The binder covers a mostly helical face of the carrier domain of adenylate-forming reductase Nps9, from Serpula lacrymans var. lacrymans. Aromatic and aliphatic side chains form a hydrophobic patch there, with a short loop and several charged residues alongside.

The target sequence is EWTVSTLEHWLNEQATELALGTIVVPNIDLFAQGFDSLSATFLRNRIIGAMRSFPDLQLRAAARRIPHNLVFECPNIKLLADRVAKIA

The starting antibody Fv is VH: QVQLVQSGAEVKKPGASVKVSCKASGYNILFGAMNWMRQAPGQGLEWMGWIMALFSKTTYADKFQGRVTFTLDTSISTAYMELSRLRSDDTAVYYCARHGFTGSENPLDKWGQGTLVTVSS VL: DVVMTQSPLSLPVTLGQPASISCRSSQSLVDDDGEIFLHWYLQKPGQSPQLLIYLASKRTWGVPDRFSGSGSGTDFTLKISRVEAEDVGVYYCMQTLSYPFTFGQGTKLEIK

Predicted starting complex, target first:
Amino acid sequence: EWTVSTLEHWLNEQATELALGTIVVPNIDLFAQGFDSLSATFLRNRIIGAMRSFPDLQLRAAARRIPHNLVFECPNIKLLADRVAKIA
Amino acid sequence: QVQLVQSGAEVKKPGASVKVSCKASGYNILFGAMNWMRQAPGQGLEWMGWIMALFSKTTYADKFQGRVTFTLDTSISTAYMELSRLRSDDTAVYYCARHGFTGSENPLDKWGQGTLVTVSS
Amino acid sequence: DVVMTQSPLSLPVTLGQPASISCRSSQSLVDDDGEIFLHWYLQKPGQSPQLLIYLASKRTWGVPDRFSGSGSGTDFTLKISRVEAEDVGVYYCMQTLSYPFTFGQGTKLEIK
Repeated sequence: EWTVSTLEHWLNEQATELALGTIVVPNIDLFAQGFDSLSATFLRNRIIGAMRSFPDLQLRAAARRIPHNLVFECPNIKLLADRVAKIA
Repeated sequence: QVQLVQSGAEVKKPGASVKVSCKASGYNILFGAMNWMRQAPGQGLEWMGWIMALFSKTTYADKFQGRVTFTLDTSISTAYMELSRLRSDDTAVYYCARHGFTGSENPLDKWGQGTLVTVSS
Repeated sequence: DVVMTQSPLSLPVTLGQPASISCRSSQSLVDDDGEIFLHWYLQKPGQSPQLLIYLASKRTWGVPDRFSGSGSGTDFTLKISRVEAEDVGVYYCMQTLSYPFTFGQGTKLEIK
């Protein structure tokens, strides 16, 4: 219960910051909410950075499996959280 | 700025349980990992395990598996460690310490002040 | 378990002189990306441990540059170029590559 919703909450905070404070709605397409390819790259990098911050070899290895096009494949926060949780 | 404040000292009998709290301020405890360590009087440090909500991972050191439980209460920004079936050799100062979550590898960069648990008959 | 062995266990030092603490691990602490999961902590008398050096050589914010860490693989060193009175305490190395995470036995630094 605090697993996927925690990741959703964190991702929404990261995305809102990257959208320059525009409040991101989790089930709406990020590219309709001010994201571009640069923002998507930054968000992916933040996800990877978070996974690599912890001393857990499985999680650090999972960071290598984050696809380059992750945010394009999963273009809203709910889809993104589900996908990241599956990879982690 | 970041602070971890632990509950006060406890005296317990063998066979009892103890639950130590670790209240965090200055960051969101869901966005980090909370480690638990202990230090017997005059001895070195021993890692007990950690809990991380963001990626749903909890790991207990094998020595404590089955006797220790880590939990989080996010409504009051508090982590808990509960150790059951206490023995006299569980007498130690127990510490919480966070692993930060901001893209640098800052392992156990903030520690609580410690909680003395004394187990005596 | 990865065994962390520190030497010396007791280190009396004259104020202003250098100090060197060794830490050896029973297996390599280097991951597939070349990062070194060895960290150094100082526990001053009556206090909680505080992080000094992480990833073998990186100083935590606010740690004086007289502290330096070096080493790779299984052999690591913490050096203090000029010991000051506030450096007194017990120094621990810690590995975070393999579960369970383990500490060295500690090196007690004292001013003689």

HC and LC mark the binder's heavy and light chains, each numbered sequentially, and residues without a prefix belong to the target. All structures and binding outcomes here are computer predictions, not measurements.

The first mutant is HC F31V/K57N. HC F31 lies against T6, H9, W10 and E13, and HC K57 against D56 and L59. The predicted effect is negative. The asparagine hydrogen-bonds to D56 but leaves L59, while the valine reaches only W10, so lost packing is the likely cost.

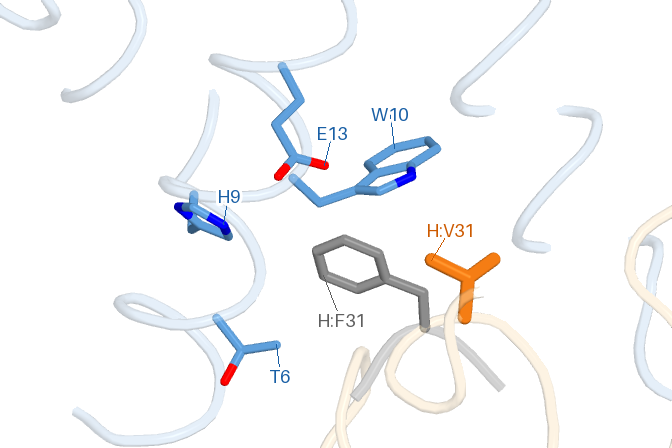
HC F31V beside T6, H9, W10 and E13, with the old side chain gray, the new one orange and target residues blue. In every panel, a dashed line is a polar contact in that particular model; a bond that most other predictions lack is treated as absent in the text.

HC F55L/LC Y99N replaces a phenylalanine nestled among A50, M51, F54, L59 and A88, and a tyrosine that hydrogen-bonds to D56. The predicted effect is strongly negative. No reliable binding pose emerges, so contacts cannot apportion the blame.

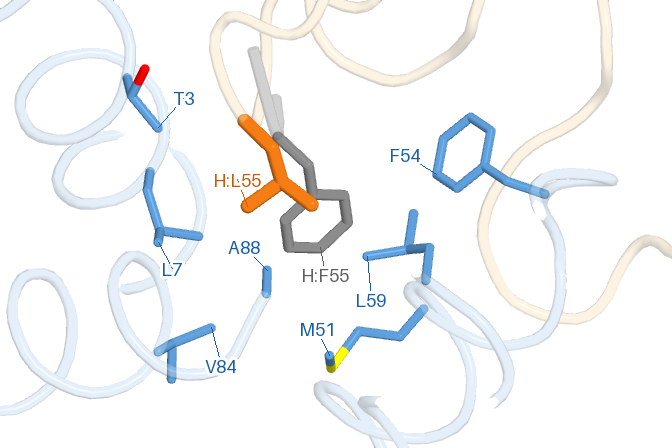
HC F55L with M51, F54, L59 and A88.

LC D33Y removes an aspartate that forms salt bridges with R52 and R64. The predicted effect is neutral, and the starting design stays. The tyrosine rests against both arginines, and LC L97 loses L57. Nearby acids probably compensate, since LC D32 now pairs with R64 and LC E35 with R52.

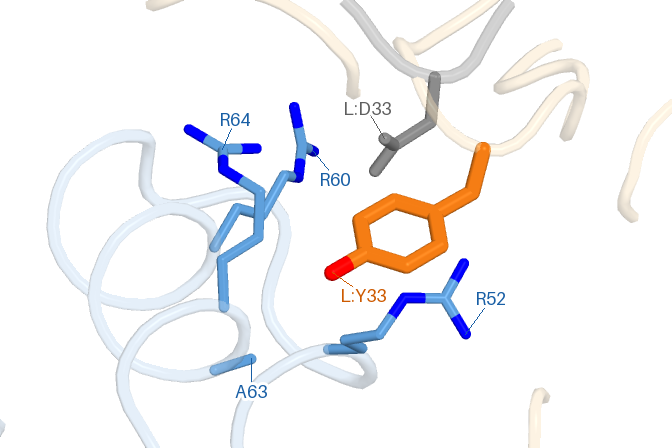
LC D33Y with R52, R60 and R64.

HC M52W/F55R changes two CDR-H2 residues that both touch F54 and L59. This has a strongly negative predicted effect, and the complex cannot be placed with confidence. A charge in the hydrophobic patch, crowding by tryptophan, or both could be responsible.

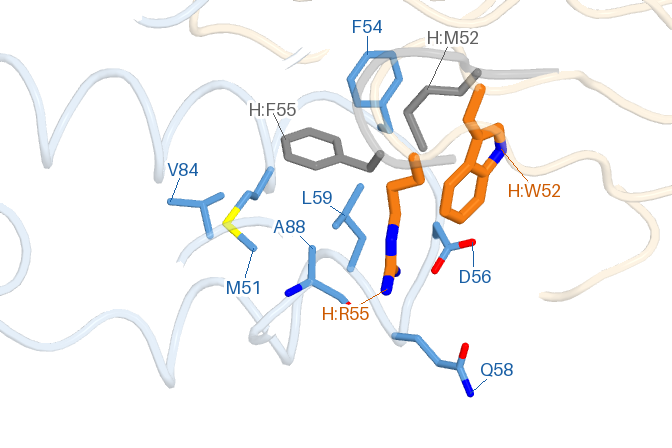
HC M52W/F55R laid onto the earlier design's pose, near M51, F54, D56 and L59.

HC A53P alters a CDR-H2 alanine that touches W2. The predicted effect is positive, making this the best design so far. Proline keeps the W2 contact, while HC W50 loses D56 and HC S56 loses T3. The contacts do not explain the gain, though proline may stiffen the loop in a suitable shape.

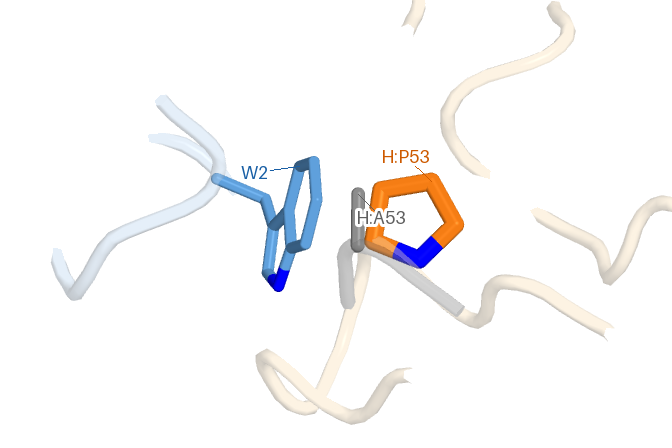
HC A53P beside W2.

On that background comes HC F101L/LC L97Y. The CDR-H3 phenylalanine meets W10, A50 and F54, and the CDR-L3 leucine meets L57. The predicted effect is positive, and both substitutions are carried forward. Each new side chain keeps the same partners. Leucine may fit more easily between the target's rings, or tyrosine may cover L57 better, but neither can be credited alone.

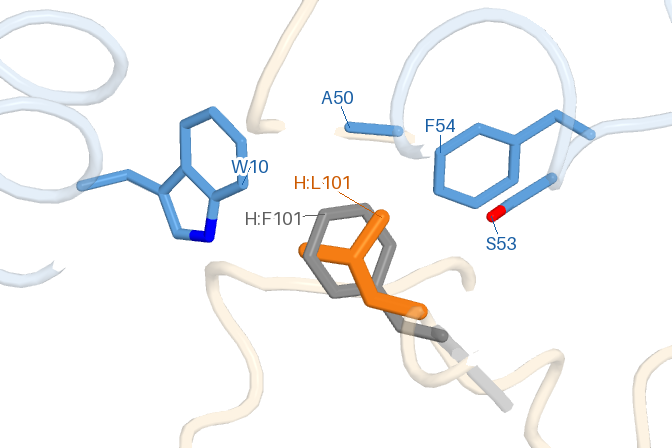
HC F101L with W10, A50, S53 and F54.

HC A33T/L101F enlarges an alanine lying against F54 and returns phenylalanine to the site by W10, A50 and F54. Here the predicted effect is strongly negative. Both positions retain their partners and HC W50 regains D56, so the contacts offer no clear cause. Added bulk around F54 is a plausible one.

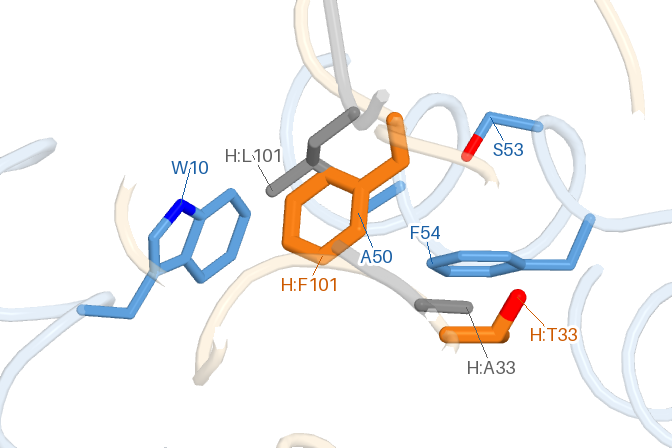
HC A33T/L101F with W10, A50, S53 and F54.

HC F55L, now alone, removes the ring that contacts A50, M51, F54, L59 and A88. Its predicted effect is strongly negative. Leucine touches only W2 and L59. HC A33 also loses F54 and HC L54 loses W10, although HC T102 picks up W10 and LC D33 picks up R52. The ring seems to seat the surrounding loops as well as fill its own site.

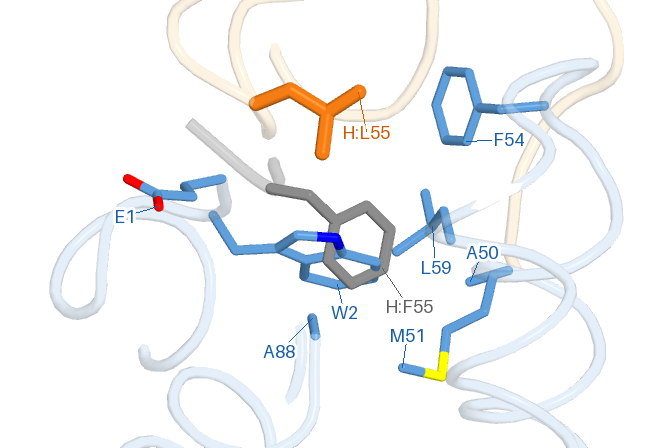
HC F55L with W2, A50, M51, F54, L59 and A88.

In HC L30H/M52V, the outgoing leucine touches T6 and the methionine spans F54 and L59. The pair has a strongly negative predicted effect. Histidine contacts W2 instead, and valine keeps only F54. Elsewhere, HC L101 parts from W10 and A50, and LC D31 loses its salt bridge to R60, suggesting that the disturbance spreads across the interface.

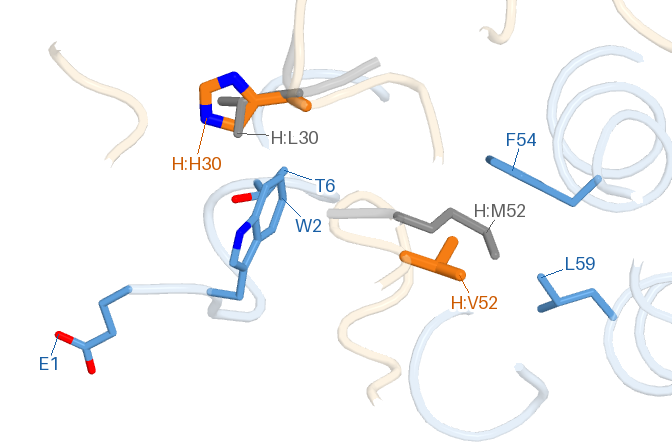
HC L30H/M52V with W2, T6, F54 and L59.

HC A33I/P53A changes the alanine against F54 and reverts the proline against W2. The predicted effect is strongly negative, with no dependable pose. Giving up the proline presumably costs something, and isoleucine may be too large for the space beside F54.

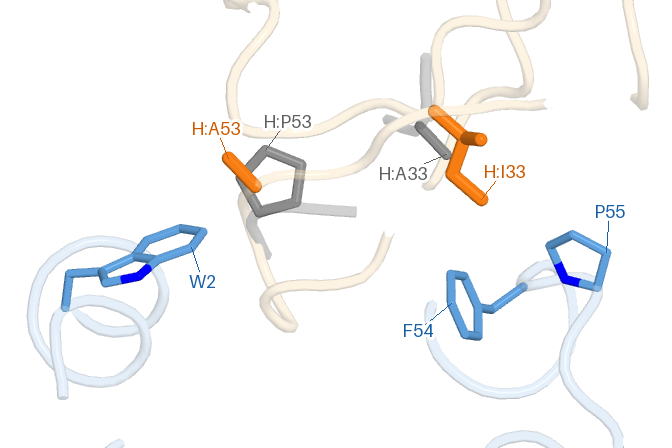
HC A33I/P53A with W2, F54 and P55.

LC Y99N by itself replaces the tyrosine that both leans on D56 and hydrogen-bonds to it. The predicted effect is negative. Asparagine makes no lasting target contact, probably because it is too short, and new contacts of HC W50 with D56 and LC D33 with R52 do not make up the difference.

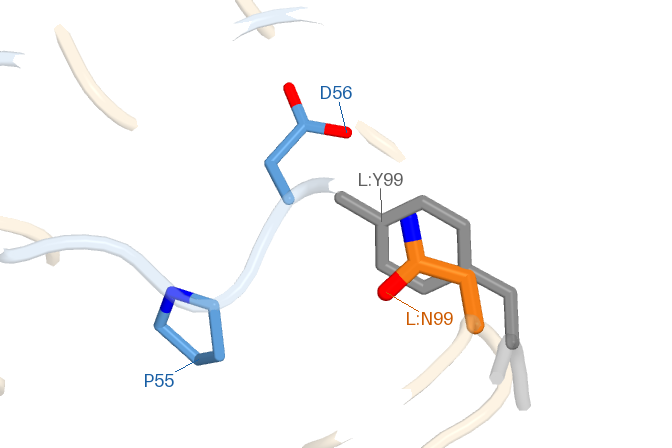
LC Y99N with P55 and D56.

HC L54I/S56G involves a leucine lying on T6, L7 and W10, and a serine that, in the best design so far, hydrogen-bonds to the W2 backbone. The predicted effect comes out negative. Isoleucine keeps the same partners, the glycine backbone bonds to T3, and HC F31 gains T6. The contacts leave the cause unclear; a more flexible loop or a poorer fit of the β-branched isoleucine could be at work.

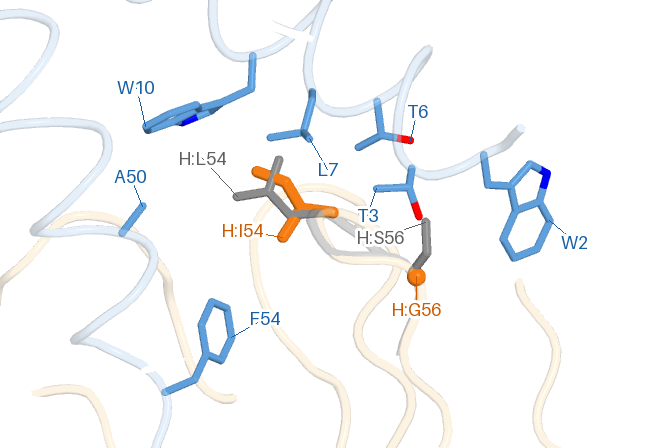
HC L54I/S56G with W2, T3, T6, L7 and W10.

HC G32D/LC Y99K changes a glycine that only grazes F54, along with the tyrosine at D56. The predicted effect is positive, and this becomes the best design so far. Lysine forms a salt bridge with D56, while the new aspartate remains marginal to F54. HC W50 regains D56, and LC F37 loses P55. Lysine offers reach and charge that asparagine lacks, which makes the salt bridge an attractive explanation, but the aspartate may contribute too.

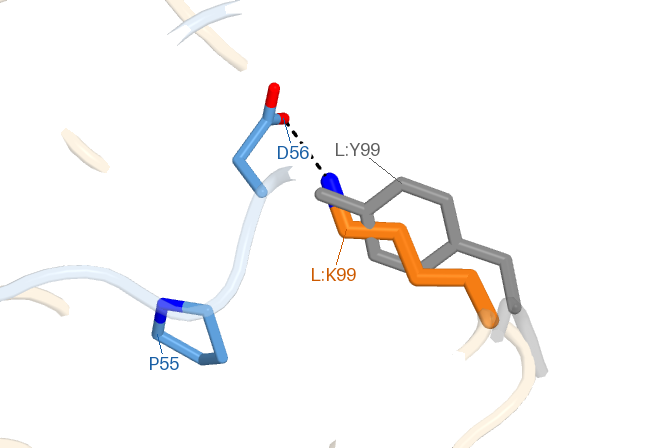
LC Y99K with P55 and D56.

HC F55L is tried on this new background, where the ring still sits among A50, M51, F54, L59 and A88. The predicted effect is strongly negative. Leucine holds only F54 and L59, and HC L101 loses W10. Hydrophobicity alone appears insufficient without the ring's size and shape.

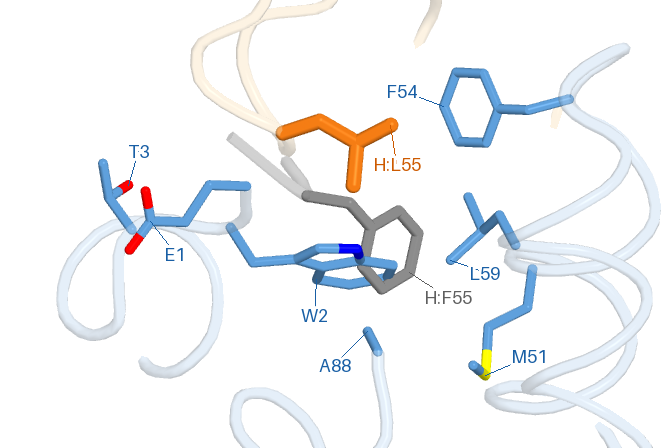
HC F55L with M51, F54, L59 and A88.

HC A33F/K57Y puts aromatic rings in place of the alanine against F54 and the lysine along D56 and L59. A strongly negative predicted effect follows, and the pose is uncertain. Every mutant that enlarges HC A33 fares badly, consistent with a tight space, although each carries a second substitution.

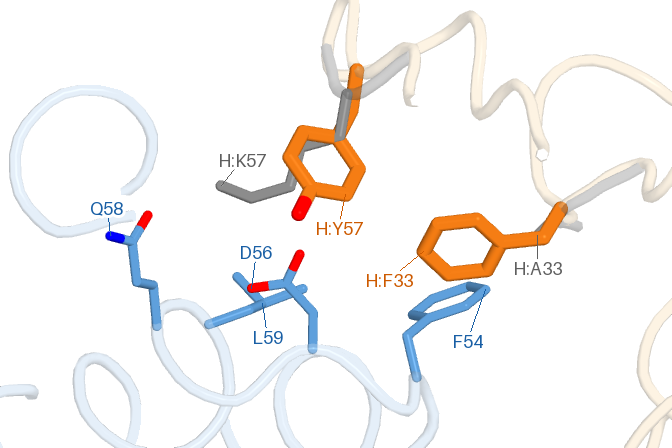
HC A33F/K57Y laid onto the earlier design's pose, near F54, D56, Q58 and L59.

The best design overall combines HC G32D/A53P/F101L with LC L97Y/Y99K. Its predicted binding is far better than the starting design's, and its interface is modelled with confidence.

Its sequence is VH: QVQLVQSGAEVKKPGASVKVSCKASGYNILFDAMNWMRQAPGQGLEWMGWIMPLFSKTTYADKFQGRVTFTLDTSISTAYMELSRLRSDDTAVYYCARHGLTGSENPLDKWGQGTLVTVSS VL: DVVMTQSPLSLPVTLGQPASISCRSSQSLVDDDGEIFLHWYLQKPGQSPQLLIYLASKRTWGVPDRFSGSGSGTDFTLKISRVEAEDVGVYYCMQTYSKPFTFGQGTKLEIK

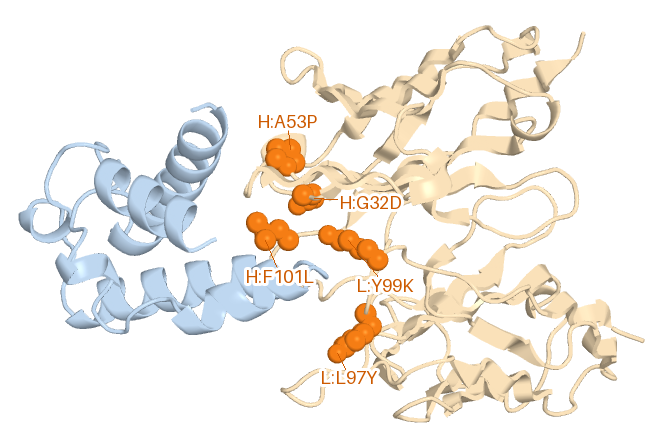
The final complex, with the target pale blue, the binder pale orange and side chains that differ from the start as orange spheres.

For this target, the predictions favor a closely fitted hydrophobic center over W10, F54 and L59. The clearest preference is for phenylalanine at HC 55, with proline at HC 53 beside W2. Paired substitutions suggest keeping the ring of HC F31, the small HC A33, the long HC M52 and HC K57, and leucine at HC 54. Leucine at HC 101 is favored together with tyrosine at LC 97.

At the polar edge, the predictions favor a side chain at LC 99 that reaches D56, with lysine doing best in the company of HC D32. LC 33 tolerates tyrosine, apparently because neighboring acids can serve the target's arginines. The changes to avoid are shrinking HC F55 or cutting LC 99 short and, less certainly, putting charge into the hydrophobic patch or extra bulk against F54.